User: Which surface of the target does this nanobody cover? The target is a replication initiator A N-terminal domain-containing protein from Veillonella montpellierensis.

Target sequence: MKNSFIQVNKKLIMKLGVDVAVLYSVLLDNKSFASSRNRLYDDGYFHVSVDRLKSFTGYCKKTQNKLLLVLEKNKLIKIAYFGMPKRRFIKVL

Starting nanobody: QVQLVETGGGLVQPGGSLRLSCTASGFTVSRRLMTWYRQAPGKQRELVAVIYRPPSDTNYTDSVRGRFTISRDNTKNMVYLQMNSLKPEDTAVYYCNVFFRTSWGQGTQVTVSS

Structure prediction before any mutation:
């Protein structure tokens, strides 16, 4: 088994719940990965597909959408869909 | 402030060609998602072409695929739309934009008429 970890903010768990806090940490991890691979846009957005987040979290599309909206409502991220075909872009605030 | 100015439109016969230019100021086009849209009279504005950050993948709406080419010149901070084999259906005001901008410039009129 691969030995790998993510750090999750305890205050965020208490404020927004464990699922939201874990997803936020996974997004921070994905932002760092996108940056290291020159996939981060200059405005701070990166592409993160449903399948990519599912591979890290096990969350289905409906659960991802629910948790992402909580993060956006709390001004921790911005979410946008754009392109041909449409892709999901996230910016961490 | 962010500004995008479209130029290069005009009147052309069917089968002709035009190259539209988009001059950007207030940001750099090099690592931004850049787009061309068009709006024909009485119709909604439609996405025509997109160019992604390097390696600069591109895509097009089906009606223009193979005829139009989006590109950018990072040294001039410009985006282009090369339009070949123009048809009367391509008649529209053409706009360039950058991902997330919700305002529009004046656009440039392209008229394809015999």
């Amino acid at each position: 088994m691969k030995n790998s970890f993510i750090q999750v903010n305890k205050k965020l768990i208490m404020k927004l719940g464990v699922d939201v806090a874990v997803l936020y940490s996974v997004l921070l991890d994905n932002k760092s990965f996108a940056s290291s691979r020159n996939r981060l846009y200059d405005d701070g957005y990166f592409h993160v597909s449903v399948d990519r987040l599912k591979s890290f979290t096990g969350y289905c599309k409906k659960t991802q959408n629910k948790l992402l909206l909580v993060l956006e409502k709390n001004k921790l991220i911005k979410i946008a869909y754009f392109g041909m075909p449409k892709r999901r872009f996230i910016k961490v605030l | 402030q962010v500004q995008l100015v479209e130029t290069g439109g005009g009147l052309v016969q069917p089968g002709g060609s035009l190259r539209l230019s988009c001059t950007a100021s207030g940001f750099t086009v090099s690592r931004r998602l850049m787009t061309w849209y068009r709006q024909a009279p009485g119709k909604q504005r439609e996405l025509v072409a997109v160019i992604y950050r390097p390696p600069s993948d591109t895509n097009y709406t089906d009606s223009v695929r193979g005829r139009f080419t989006i590109s950018r010149d990072n040294t001039k901070n410009m985006v282009y739309l090369q339009m070949n084999s123009l048809k009367p259906e391509d008649t529209a005001v053409y706009y360039c934009n950058v991902f997330f901008r919700t305002s529009w410039g004046q656009g440039t009129q392209v008229t394809v008429s015999s």

Model: It covers a loop rich in charged residues, N38 to D43, and a largely hydrophobic patch formed by Y45, A80, F82, M84 and F89, with R87 alongside. The binder's CDR1 meets the loop's aspartates and reaches F82, CDR2 spans from R39 to M84, and CDR3 lies against the patch. Numbering is sequential along each chain, not by an antibody scheme. All structures and effects on binding here are computed, not measured, and reflect how a prediction model rates the interface.

User: What does S30P+F99V do to the binder?

Model: It is inferior by the score to the starting design. CDR1 position 30 has no lasting contact either way. In CDR3, F99 rests against the target's F82 and F89, whereas valine reaches only F82, and the binder's V50 loses the target's M84. Shorter reach may matter, but proline could also contribute.

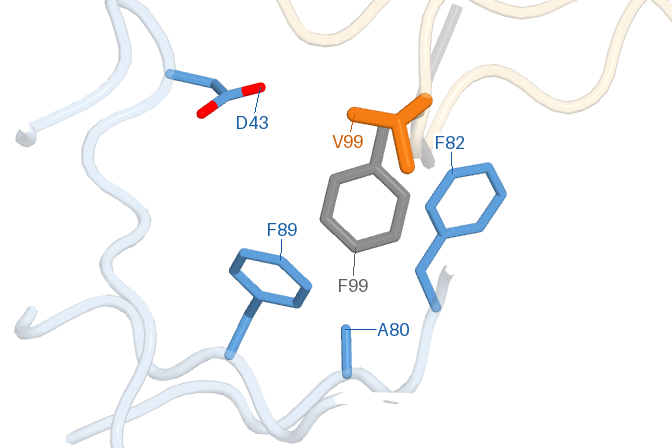
F99V near target D43, A80, F82 and F89, with the old side chain gray, the new one orange and target residues blue. Only one of the repeated predictions is pictured each time, with dashes for its possible hydrogen bonds; the description keeps to bonds found in a majority of the models.

User: And F99M alone?

Model: Predicted affinity is lower. Methionine still meets the target's F82 and F89, but the binder's framework residue L47 loses F82. A flexible chain may fit this aromatic patch less well than a flat ring.

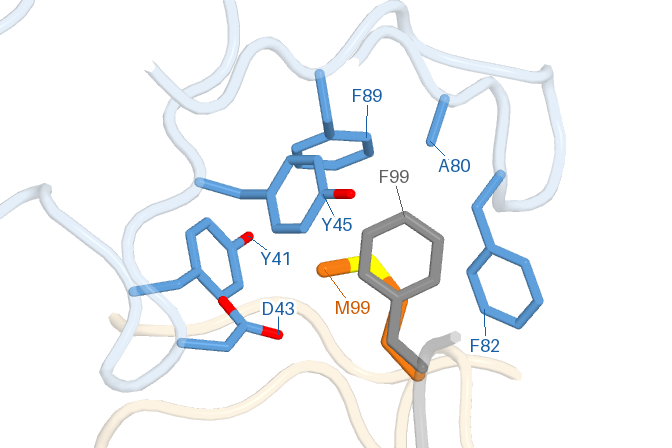
F99M with target Y45, A80, F82 and F89.

User: What about R31V in CDR1?

Model: This is inferior by the score. R31 forms a salt bridge with the target's D42 and hydrogen bonds to the backbones of L40 and D42. Valine gives these up and only grazes N38 and Y41. The binder's Y52 gains a hydrogen bond to the target's P85 backbone and D57 pairs with R87, but these apparently cannot compensate, and L47 loses F82.

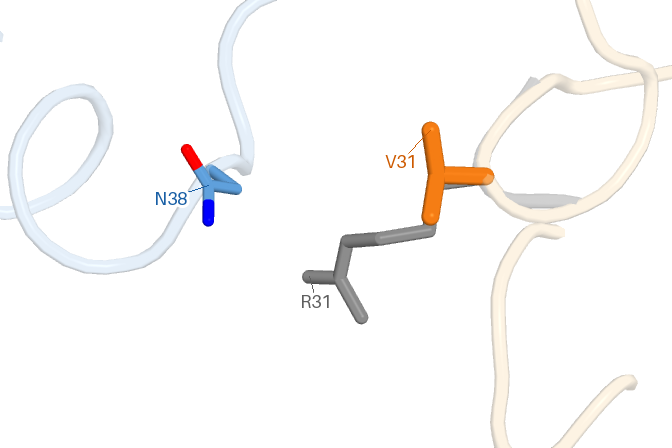
R31V near target N38, with the old binder overlaid on the new pose.

User: How does F100Y fare in CDR3?

Model: It lowers predicted affinity. F100 lies against the target's Y45 and A80, while tyrosine contacts Y45 and D43, and the binder's L47 again loses F82. The added hydroxyl may draw the ring toward a more polar spot, where it gains no hydrogen bond.

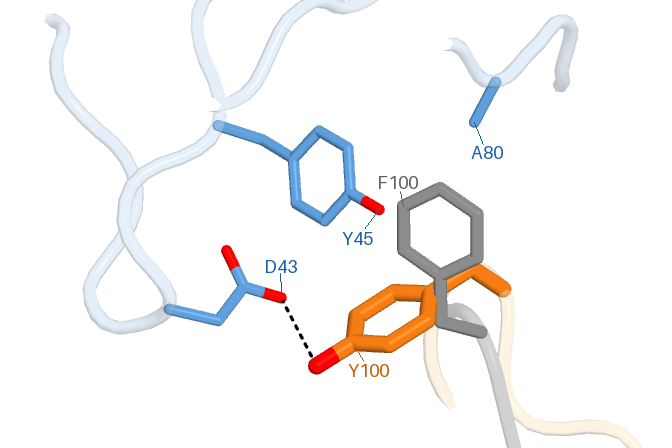
F100Y with target D43, Y45 and A80.

User: What happens with F99M+F100P?

Model: The pair is inferior by the score. M99 contacts the target's Y45 and F82 but misses F89, while P100 leaves Y45 and A80 for D43. The binder's L47 also loses F82. Since F99M is unfavorable alone, proline's share is unclear.

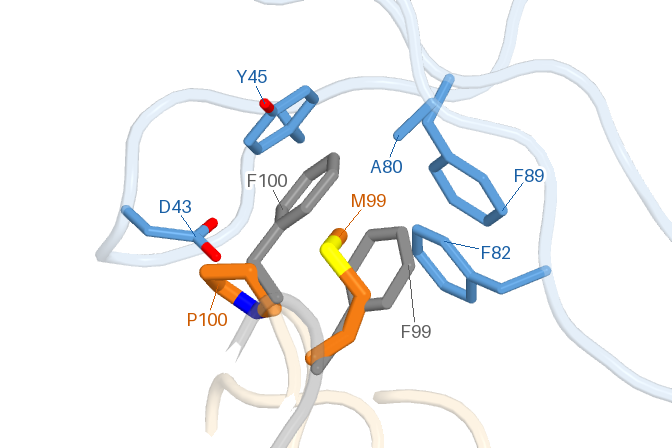
F99M+F100P with target D43, Y45, F82 and F89.

User: And T35P+Y52R?

Model: Predicted affinity is lower. CDR1 position 35 keeps touching the target's F82. In CDR2, Y52 hydrogen bonds to the target's M84 backbone and leans on R87; arginine loses both interactions and puts a positive charge near R87. The binder's L47 loses F82, and V50 loses M84. Repulsion is plausible, though proline might also strain the strand.

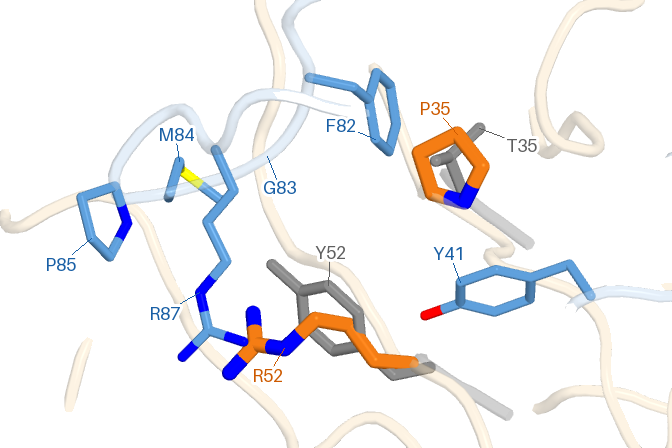
T35P+Y52R with target F82, M84 and R87.

User: What does N59M do in CDR2?

Model: It is far inferior by the score, and the binder can no longer be placed reliably. N59 touches the target's M84 and hydrogen bonds to its backbone. Methionine cannot replace that amide, which suggests the bond helps hold the binder in position.

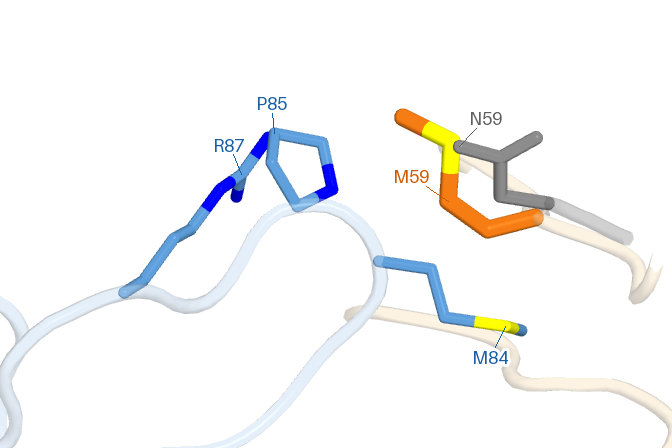
N59M with target M84, P85 and R87.

User: What if F100G removes that side chain?

Model: Predicted affinity is lower. Glycine gives up the target's Y45 and A80 and may loosen CDR3. The binder's L47 loses F82, and a new salt bridge from D57 to the target's R87 appears insufficient to make up the difference.

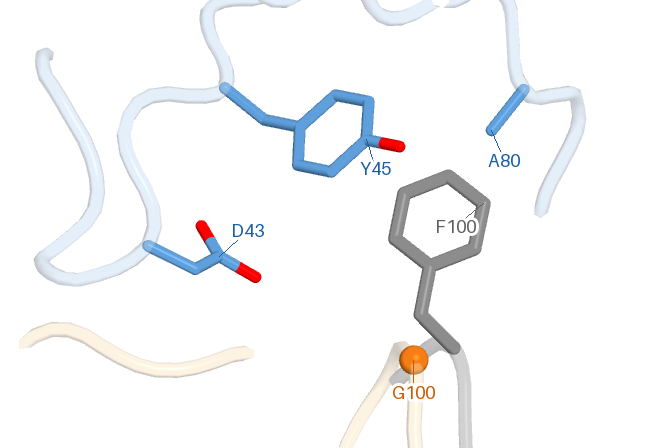
F100G with target D43, Y45 and A80.

User: How about R53L in CDR2?

Model: Predicted affinity is higher, and this becomes the current lead. R53 hydrogen bonds to the target's N38 backbone but sits near the equally positive R39. Leucine still nestles against R39 and Y41, trading the N38 bond for one from its own backbone to Y41. The binder's Y52 also gains F89. Keeping the packing while removing the repulsion probably explains the gain.

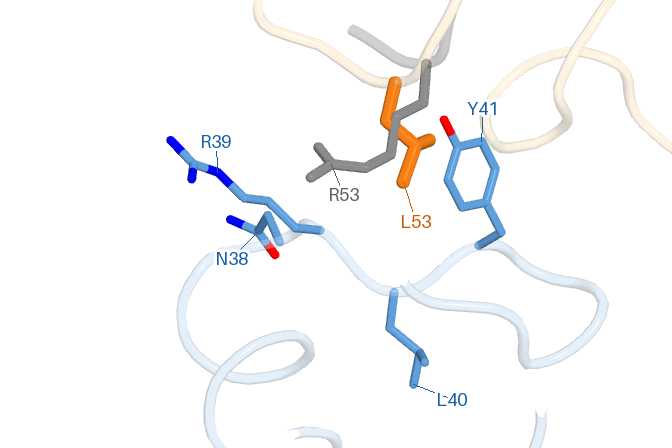
R53L with target N38, R39, L40 and Y41.

User: Starting from that design, what does Y52R+L53A do?

Model: It is far inferior by the score, with no trustworthy placement of the binder. It removes Y52, which engages the target's M84, R87 and F89, and trims L53, which rests on R39 and Y41. Both losing designs with Y52R cast suspicion on it, but neither isolates it.

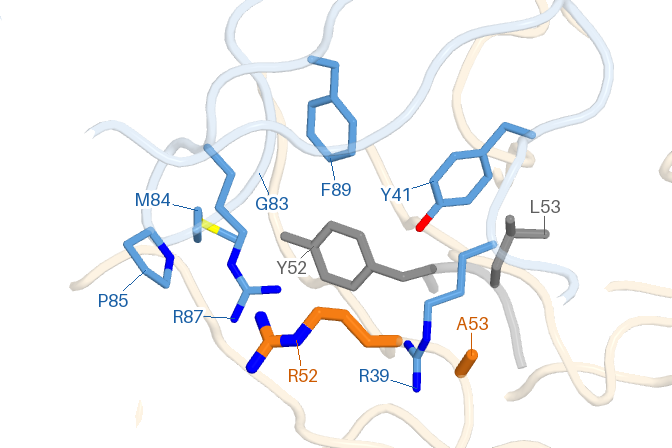
Y52R+L53A with target R39, Y41, M84, R87 and F89.

User: And L53R+F99Y?

Model: Predicted affinity is much lower than for the current lead. R53 regains its bond to the target's N38 but loses the one to Y41. Y99 keeps F82, leaves A80 for Y41 and D43, and hydrogen bonds to D43. Meanwhile, the binder's R31 loses bonds to the N38 and D42 backbones, and L47 loses F82. Undoing R53L probably accounts for some of the drop, leaving tyrosine's share uncertain.

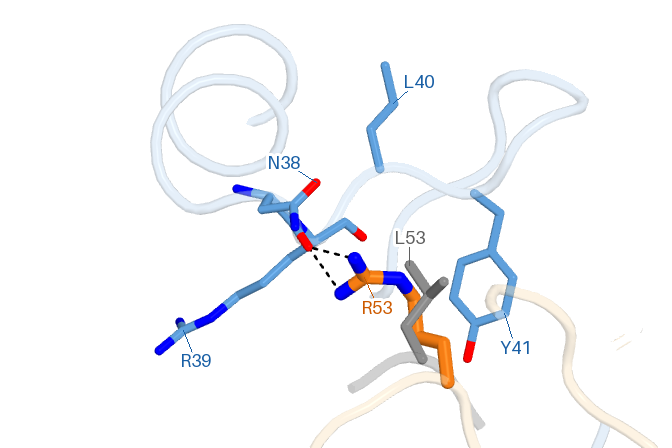
The L53R substitution with target N38, R39 and Y41.

User: What about R32Y in CDR1?

Model: By the score, it is far inferior. Tyrosine still touches the target's D42 and D43 but cannot form arginine's salt bridge with D43. The binder's R31 and L53 lose hydrogen bonds to N38 and Y41, respectively, and L47 loses F82, although F99 gains Y45. The charge seems to help seat the binder along this loop.

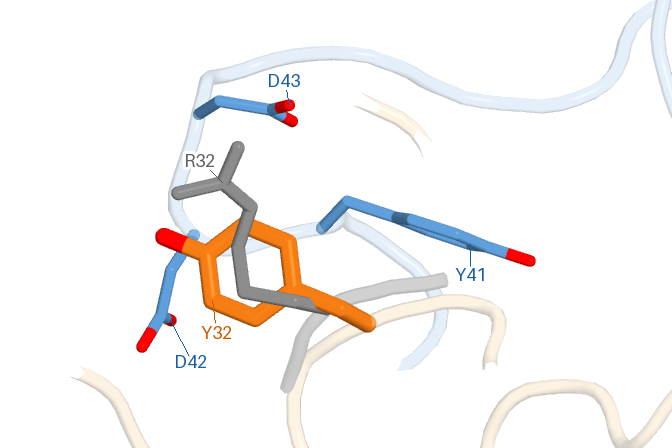
R32Y with target Y41, D42 and D43.

User: How does F100L compare?

Model: It is superior by the score and joins R53L in the current lead. Leucine keeps the target's Y45 and lets go of A80, while the binder's F99 gains Y45. A medium hydrophobic side chain may leave room for the neighboring ring while retaining the contact that glycine loses.

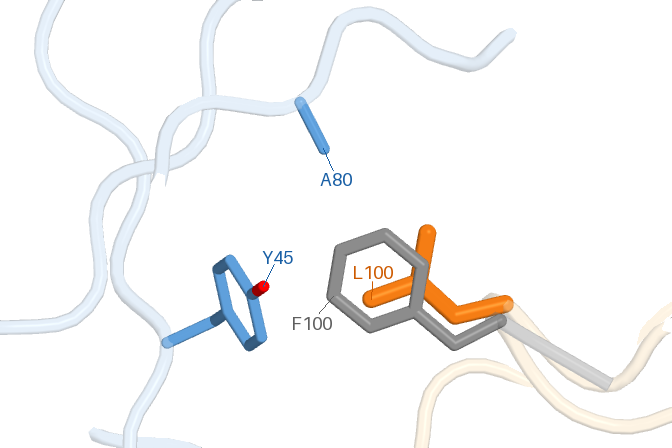
F100L with target Y45 and A80.

User: What does S56T do in CDR2?

Model: Predicted affinity is about unchanged, so the current lead stays. Neither serine nor threonine makes lasting contact with the target, which fits an extra methyl group having little effect.

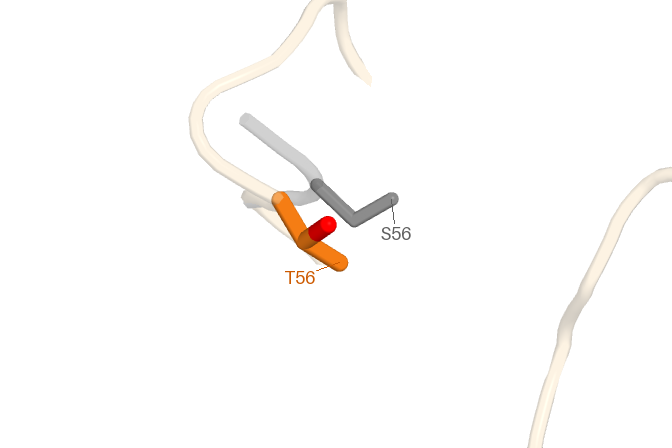
S56T, with no target residue close enough to draw.

User: And R31Y?

Model: Predicted affinity is far lower. Tyrosine stays against the target's D42 and keeps the backbone-to-backbone bond, but loses the salt bridge and the hydrogen bond to L40. The binder's R32 also loses packing against D43. Together with R31V, this suggests that arginine's charge and hydrogen bonding matter more than bulk.

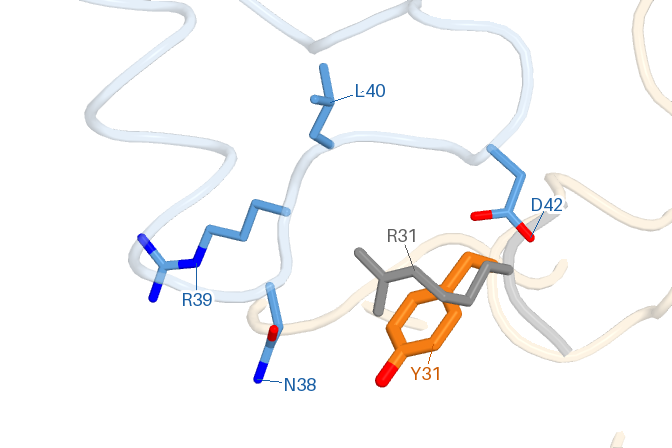
R31Y with target N38, L40 and D42.

User: What comes of P55D+S56T in CDR2?

Model: The pair is superior by the score, and both substitutions enter the current lead. P55 only brushes the target's R39, and neither new residue makes a lasting contact, but the binder's P54 now settles against R39. Since S56T alone is neutral, P55D is the likelier cause. It may reshape the loop or offer a distant attraction to R39, though no salt bridge appears.

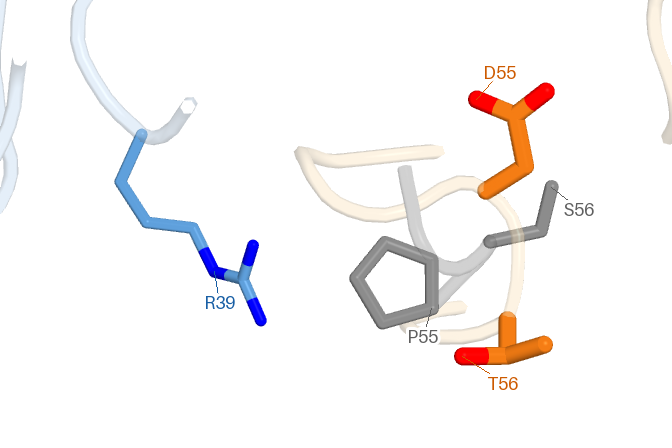
P55D+S56T near target R39.

User: And L33R+Y52E?

Model: This is far inferior by the score. In CDR1, R33 keeps leucine's contacts with the target's Y41, F82 and F89, and adds Y45 and a salt bridge to D43. E52 pairs with R87 but loses tyrosine's M84 hydrogen bond and its packing against R87 and F89. The binder's V50 gains F82, while F99 loses F89. Burying charge among aromatic rings may cost more than the salt bridges return, but the two substitutions cannot be separated.

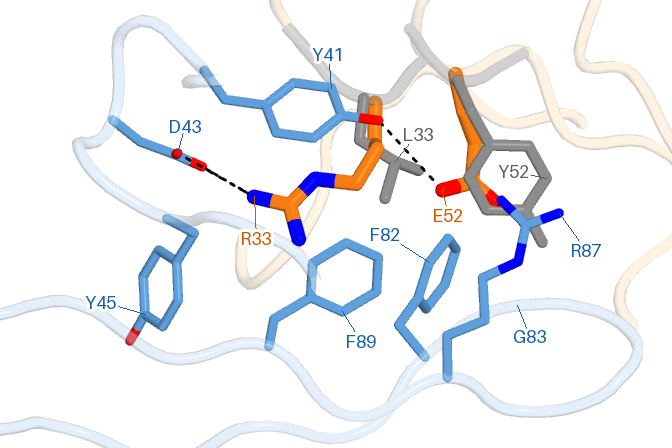
L33R+Y52E with target Y41, D43, F82, R87 and F89.

User: Which design is best overall?

Model: The one carrying R53L+P55D+S56T+F100L. It is far superior to the start by the score, and its interface is predicted with confidence.

Final sequence: QVQLVETGGGLVQPGGSLRLSCTASGFTVSRRLMTWYRQAPGKQRELVAVIYLPDTDTNYTDSVRGRFTISRDNTKNMVYLQMNSLKPEDTAVYYCNVFLRTSWGQGTQVTVSS

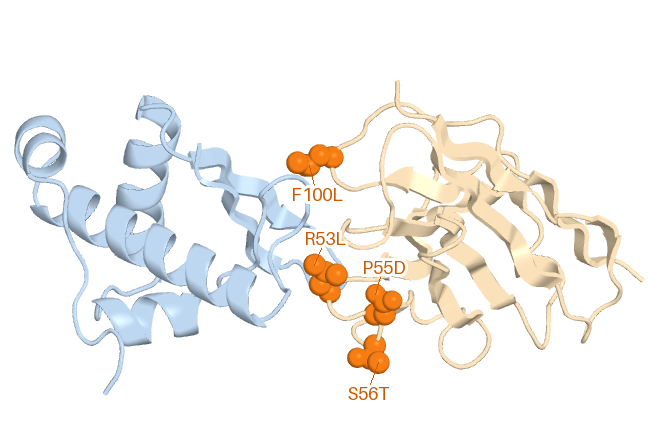
The final complex, with the target pale blue, the binder pale orange and side chains that differ from the start as orange spheres.

User: So what does this target want from a binder?

Model: The predictions favor arginines at binder positions 31 and 32, facing the target's D42 and D43. Along the target's M84 backbone, they favor the hydrogen bonds of N59 and, on less direct evidence, Y52.

Against the aromatic patch, the preferred arrangement is phenylalanine at binder position 99 and the smaller leucine at 100, with L33, T35 and L47 around the target's F82. Many inferior designs lose the L47 contact, though that may be a symptom of a shifted fit.

Near the target's R39, the predictions favor leucine at binder position 53 and probably aspartate at 55, while 56 accepts serine or threonine. They argue against positive charges beside the target's R39 or R87, removing the CDR1 arginines, and trading established packing or backbone hydrogen bonds for new salt bridges.